Researcher: How can a helical minibinder fit a surface that mixes charged arginines with exposed hydrophobic side chains? The site belongs to a winged helix-turn-helix transcriptional regulator from Sphingomonas.

The target sequence is MILRDAALGIARFDDFRRSLGIAPNILTRRLAALVRDGLLQKRRYSERPPRDEYQLTAAGRDYIPVLQAIAAWGRTHHGEGKLSTLIDSETGRVVDPVVVDRATGRPLSEMALRYERAED

The starting binder is MSRRERRRREMLAVRAEYVREIEELVARALALARERGDPGMEVLARLYLEAARALLSQVDPDAPNAESIFELIKEPLVTLIEVLIARLESQ

Backbone model:
Amino acid sequence: MILRDAALGIARFDDFRRSLGIAPNILTRRLAALVRDGLLQKRRYSERPPRDEYQLTAAGRDYIPVLQAIAAWGRTHHGEGKLSTLIDSETGRVVDPVVVDRATGRPLSEMALRYERAED
Amino acid sequence: MSRRERRRREMLAVRAEYVREIEELVARALALARERGDPGMEVLARLYLEAARALLSQVDPDAPNAESIFELIKEPLVTLIEVLIARLESQ
Repeated sequence: MILRDAALGIARFDDFRRSLGIAPNILTRRLAALVRDGLLQKRRYSERPPRDEYQLTAAGRDYIPVLQAIAAWGRTHHGEGKLSTLIDSETGRVVDPVVVDRATGRPLSEMALRYERAED
Repeated sequence: MSRRERRRREMLAVRAEYVREIEELVARALALARERGDPGMEVLARLYLEAARALLSQVDPDAPNAESIFELIKEPLVTLIEVLIARLESQ
């Protein structure tokens, strides 16, 4: 998973390739698509030879909490062990994320909600 | 063959790559679930595979961002399947 690996601090092509175990031409194409679509950005870290690394954009970083909420749901309903532990780096505390309403801080699961389609 | 037709064919091949990656991971989960005699995990692994196929098939292969959308679909599904595998391995 490219975006999750980038969130864990993987930034260089060879590190992605080793972590993902996929063919280099596939990785090149996928990284280029994510850069083109604004989820990653390239940064030069060496001039001799020219070398680039890939970093999450703001949009890419904003996707990571979505993955973490899905992982938390999976652990609660389909797993009893931890795959990985989400840690608050300032406090060392284990974090168990939940989706809340921004205005009230209430978990969405505790709210009475309905869906309205956008009409064209 | 036109440039548009060639690009569409390429994106359908890319979609097939993503489907195979998810299929391989689900096959591991199914084998573990059967070995552990856990039919609930087996049903769930199959559900995630069917969801992956359905979601990936909904992406317009002509969309300029189709390949990034395939990655955005794969990552949550792989995350959920990996949770199942970790649970089954810990049994």

Modeller: Charges need partners, while nonpolar patches need covering. Every structure here is a prediction, and each gain, loss or tie in binding is computed rather than measured. Mutations are always in the binder, and each step builds on the running best.

Researcher: The first step is E21→Q with L72→K. E21 forms a salt bridge with target R30, and L72 rests against target L39 and Y63. What happens?

Modeller: Predicted binding is far weaker, with no reliable pose, so the starting design stays. Neutralizing the acid or pushing a charge into a hydrophobic patch could each be responsible.

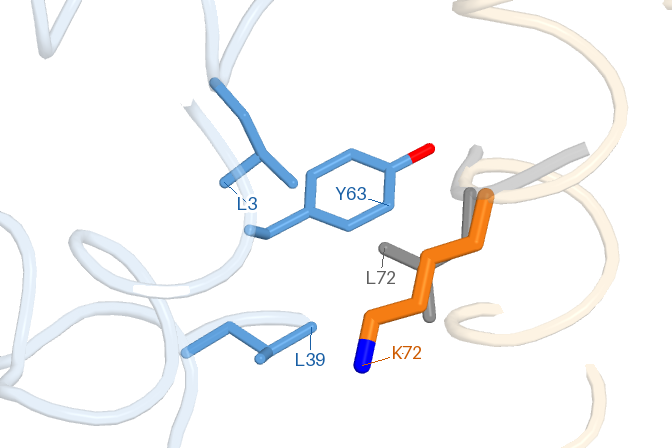
L72→K laid onto the earlier pose near target L3, L39 and Y63, with the old side chain gray, the new one orange and target residues blue. Dashes in these pictures mark polar contacts in a single prediction; the text counts only contacts that most of the models share.

Researcher: What about L44→V with L84→V? Both leucines touch target H78.

Modeller: Predicted binding is stronger, and this becomes the running best. V44 still meets H78, V84 has no steady contact, and binder R87 leaves target G79. Less bulk may ease the fit, but the contacts don't explain the gain.

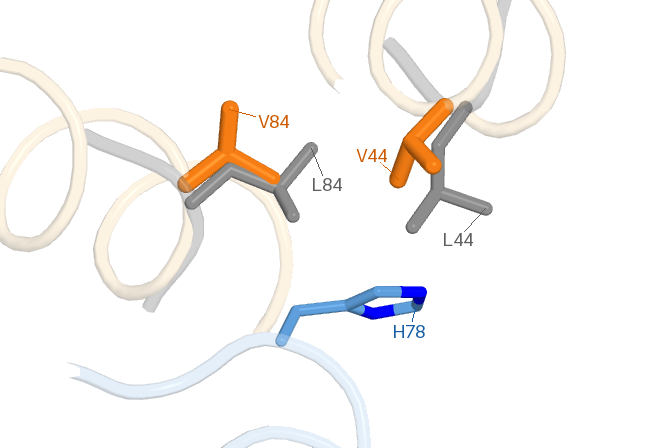
L44→V and L84→V beside target H78.

Researcher: Next come V14→D and E67→H. V14 touches target R29, while E67 forms a salt bridge with R29 and lies against target A33.

Modeller: The pair weakens predicted binding and is dropped. D14 pairs with target R30, but binder E17 loses its own bridge there, and H67 keeps only A33. The new acid may merely displace an existing one while R29 loses a partner.

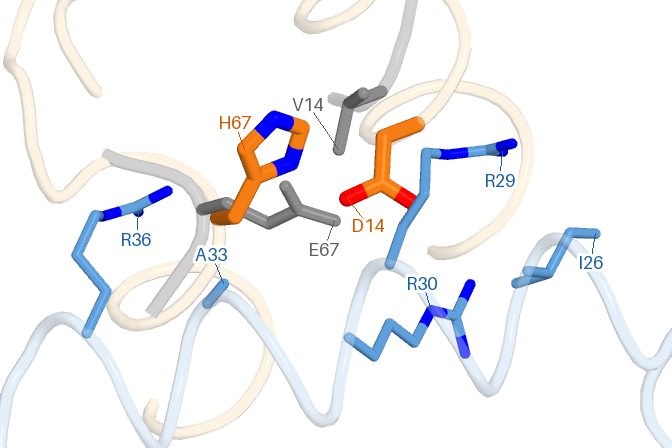
V14→D and E67→H near target R29, R30 and A33.

Researcher: And E75→W with V83→Q? E75 hydrogen-bonds to the backbone of target I2, L3 and R4, and V83 sits against target G74, R75 and H78.

Modeller: Predicted binding comes out weaker, so neither is kept. W75 spreads over target M1, L3, R4, Y63, I64 and L67 but loses those hydrogen bonds, and Q83 bonds to the backbone of target A71. Extra packing probably cannot replace a carboxylate capping the exposed amides at a helix's start, though Q83 may contribute.

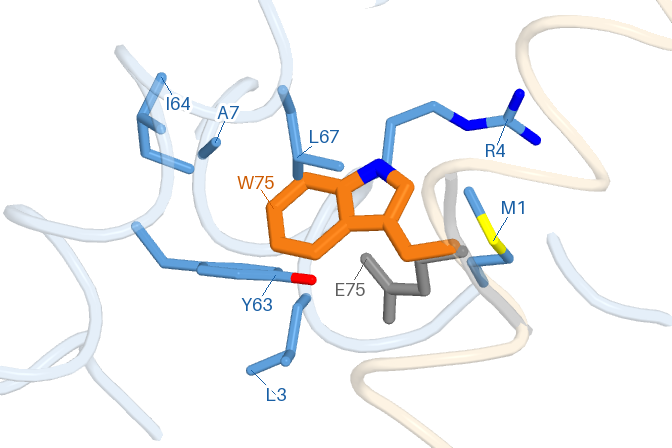
E75→W among target M1, L3, R4, Y63 and L67.

Researcher: What does E21→K do alone, at the salt bridge to target R30?

Modeller: It makes predicted binding much weaker and is discarded. No dependable pose emerges. The likely cause is that an attraction to the arginine becomes a repulsion.

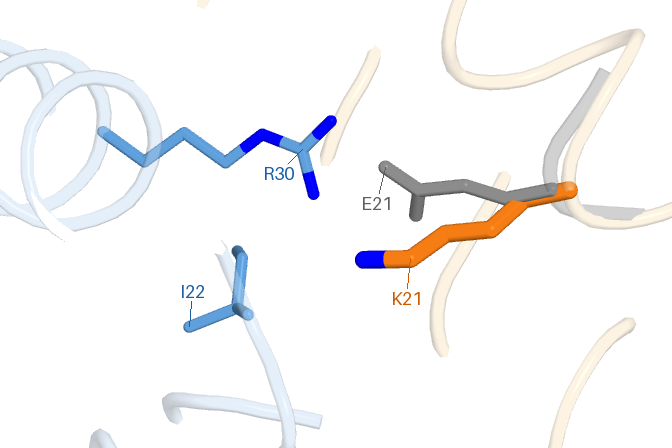
E21→K laid onto the earlier pose near target I22 and R30.

Researcher: Consider V14→K with Y18→F. V14 touches target R29, and Y18 both lies against target R30 and hydrogen-bonds to it.

Modeller: Predicted binding is far weaker, and both are set aside. The complex cannot be placed with confidence. A lysine facing the arginines is a plausible culprit, but this step cannot separate it from the missing hydroxyl.

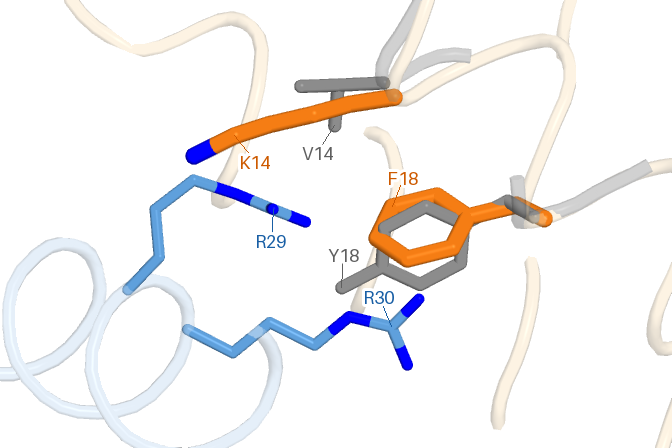
V14→K and Y18→F laid onto the earlier pose near target R29 and R30.

Researcher: How about K74→R with L80→F? K74 sits near the like charge of target R30, and L80 nestles against target I70 and W73.

Modeller: The running best stays, because predicted binding is much weaker. With no trustworthy pose, the reason is uncertain: arginine preserves the repulsion, and phenylalanine may be too large for the space.

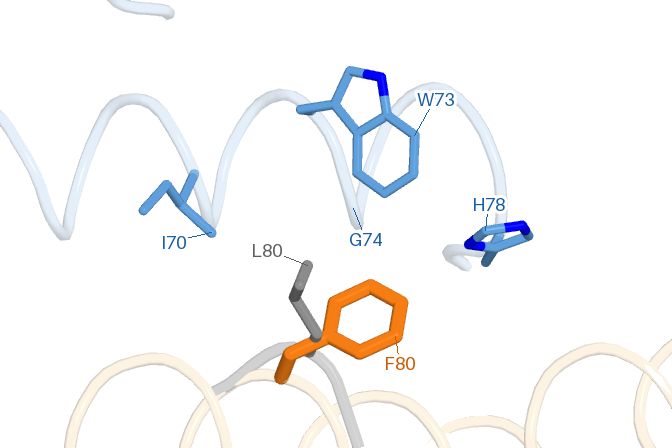
L80→F laid onto the earlier pose near target I70, W73, G74 and H78.

Researcher: Then T79→I, where the threonine touches target A71?

Modeller: Predicted binding strengthens, giving a new running best. I79 keeps A71 and also reaches target M1 and L67. Isoleucine retains threonine's branching but is larger and nonpolar, so it probably fills this hydrophobic patch better.

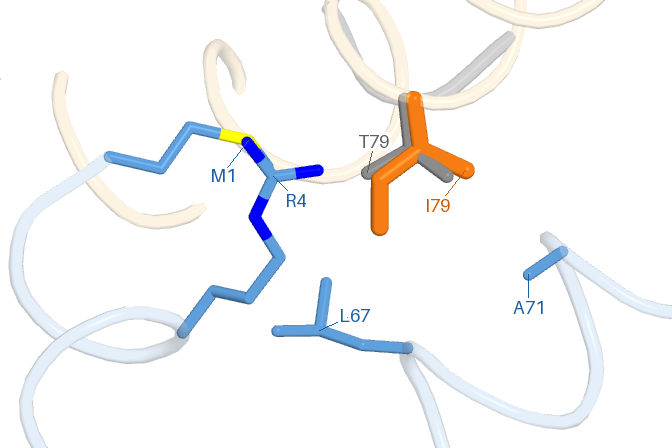
T79→I near target M1, L67 and A71.

Researcher: Take E71→Q with E75→D. E71 hydrogen-bonds to the backbone of target I2 and touches target L34, while E75 holds the backbone from I2 to R4.

Modeller: Together they give weaker predicted binding and are not retained. Q71 shifts its hydrogen bond to the backbone of target R30, and D75 touches only target M1. Aspartate keeps the charge but seems too short to reach the amides, although either change could matter.

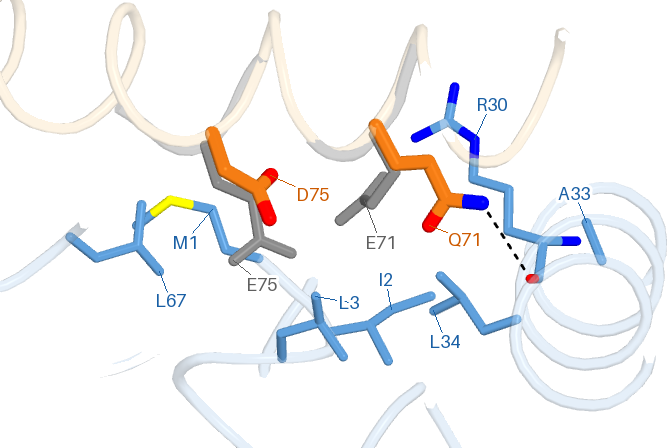
E71→Q and E75→D near target M1, I2, L3, R30 and L34.

Researcher: What of P64→R with S68→A? The backbone of P64 hydrogen-bonds to target R36, and S68 bonds to target D37 and the backbone of target A33.

Modeller: Weaker binding is predicted, so the running best stands. R64 only grazes R36 and D37, and A68 touches D37 without hydrogen bonding. Losing these polar links probably costs something, as might losing proline's rigidity in the loop.

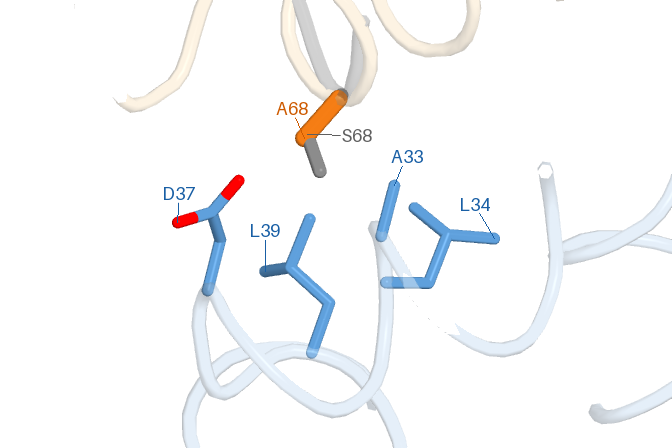
S68→A near target A33, L34 and D37.

Researcher: Now E21→F and E71→M replace the acids that meet target R30 and the backbone of target I2.

Modeller: Predicted binding becomes far weaker, and neither carries forward. There is no credible pose to inspect. Neither nonpolar side chain can pair with a charge, and every variant lacking E21 has lost its pose, though only the lysine isolates that position.

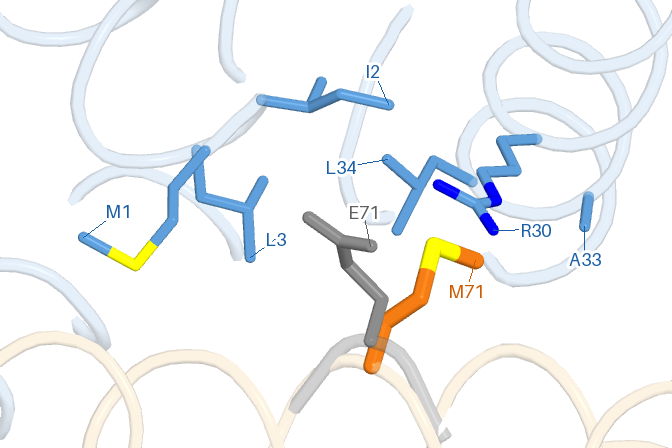
E71→M laid onto the earlier pose near target I2, R30 and L34.

Researcher: And V14→I with V83→S? V14 touches target R29, and V83 now meets target G74 and H78.

Modeller: Predicted binding is essentially unchanged, so the running best remains. Both new residues keep those partners, while binder Y48, V84 and R87 pack against H78 and V44 leaves it. Both positions may be tolerant, or the effects may cancel.

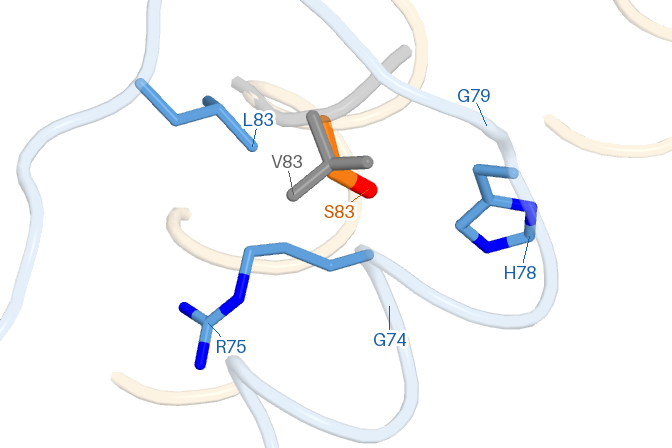
V83→S near target G74, R75 and H78.

Researcher: What follows from Y48→L with E82→A? Y48 hydrogen-bonds to target H78, and E82 forms a salt bridge with target R4.

Modeller: Much weaker predicted binding follows, and the pair is dropped. Neither replacement keeps a steady contact with the target. Both are shorter and nonpolar, so the lost polar links are the likely cost, in unknown shares.

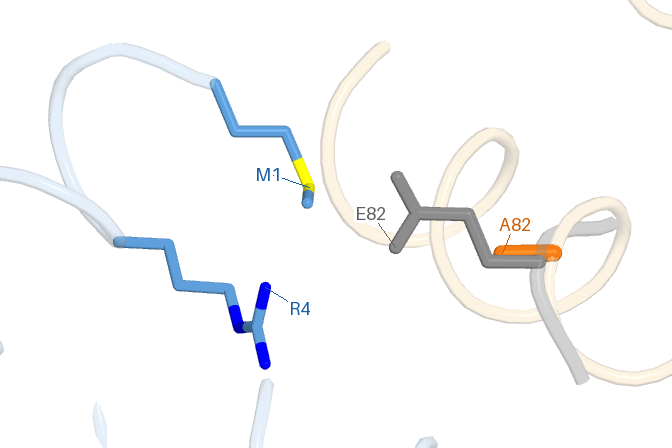
E82→A near target M1 and R4.

Researcher: Next is E82→P with R87→Q. E82 pairs with target R4, while R87 bonds to the backbone of target H78 and touches target E80.

Modeller: These leave predicted binding far weaker and are not kept. P82 just brushes target L83, and Q87 meets H78 without the hydrogen bond. The R4 bridge is gone again, and proline may also distort the binder's third helix.

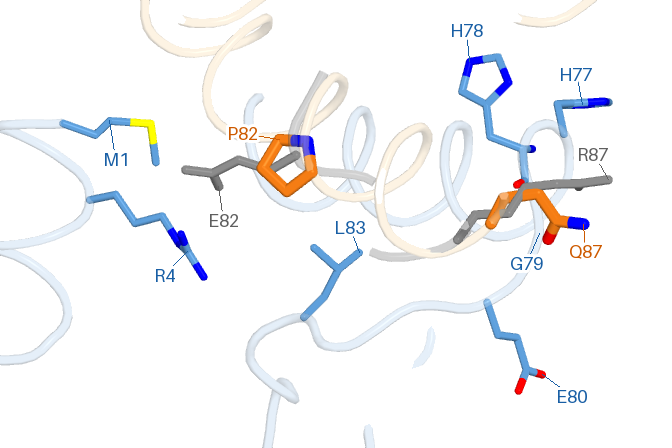
E82→P and R87→Q near target R4, H78 and E80.

Researcher: What about Y48→H alone, at the hydrogen bond to target H78?

Modeller: Predicted binding is weaker, so tyrosine stays. H48 makes no lasting contact, probably because it lacks tyrosine's reach. The loss is milder than with Y48→L and E82→A, hinting that E82 mattered there, although leucine and histidine differ.

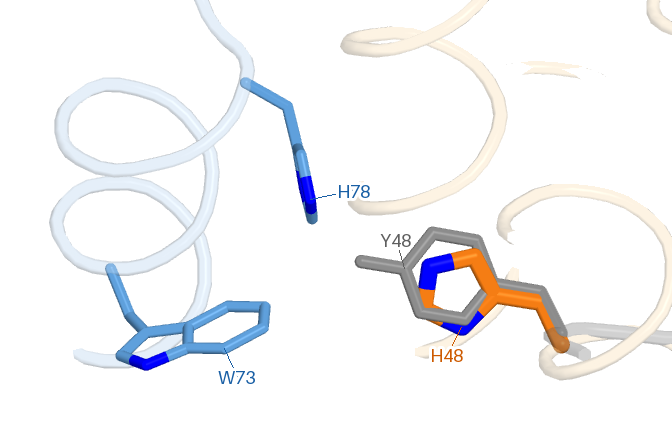
Y48→H near target W73 and H78.

Researcher: And Y18→F with V83→I? Y18 hydrogen-bonds to target R30 and lies against it, and V83 touches target G74 and H78.

Modeller: Stronger binding is predicted, and both join the running best. F18 still rests on R30, and I83 extends to target A71 and R75. Binder Y48 also reaches target W73, and R87 forms a salt bridge with target E80. Fuller packing may explain the gain, though neither mutation is isolated. The hydroxyl of Y18 looks dispensable, which points to V14→K as the earlier problem.

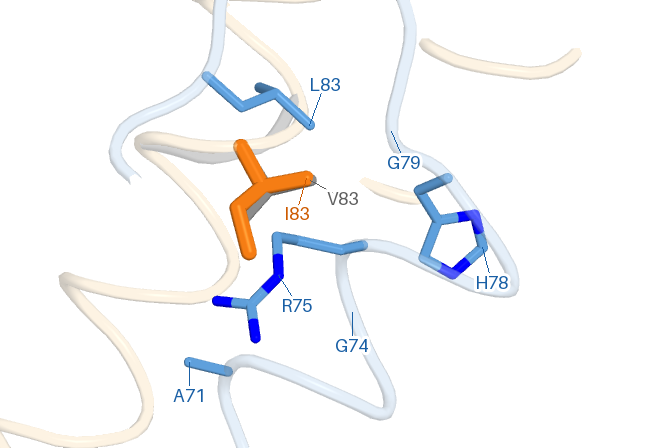
V83→I near target A71, G74, R75 and H78.

Researcher: Which design is best overall?

Modeller: This one, carrying Y18→F, L44→V, T79→I, V83→I and L84→V. Its modelled interface is confident, and its predicted binding is far stronger than the start's.

Its sequence is MSRRERRRREMLAVRAEFVREIEELVARALALARERGDPGMEVVARLYLEAARALLSQVDPDAPNAESIFELIKEPLVILIEIVIARLESQ

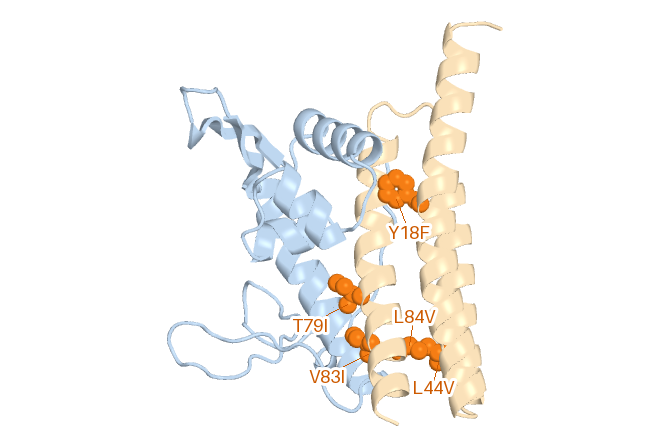
The whole final complex, with the target pale blue, the binder pale orange and side chains that differ from the start as orange spheres.

Researcher: So what does this target want from a binder?

Modeller: The predictions favor acids facing its arginines: binder E17, E21 and E67 at target R29 and R30, and binder E82 at target R4. They favor full-length glutamates at binder positions 71 and 75 against the target's N-terminal backbone, a small hydrogen-bonding S68 by target D37, and the long reach of Y48 and R87 to target H78.

For packing, they favor leucines at binder positions 72 and 80, isoleucine at 79 and perhaps 83, a ring at 18, and valines at 44 and 84. They disfavor new positive charge near target R29 and R30, proline within the third helix, and trading anchored polar groups for bulk. The firmest evidence concerns binder E21, Y48 and I79, because the rest comes from paired mutations or modelled contacts alone.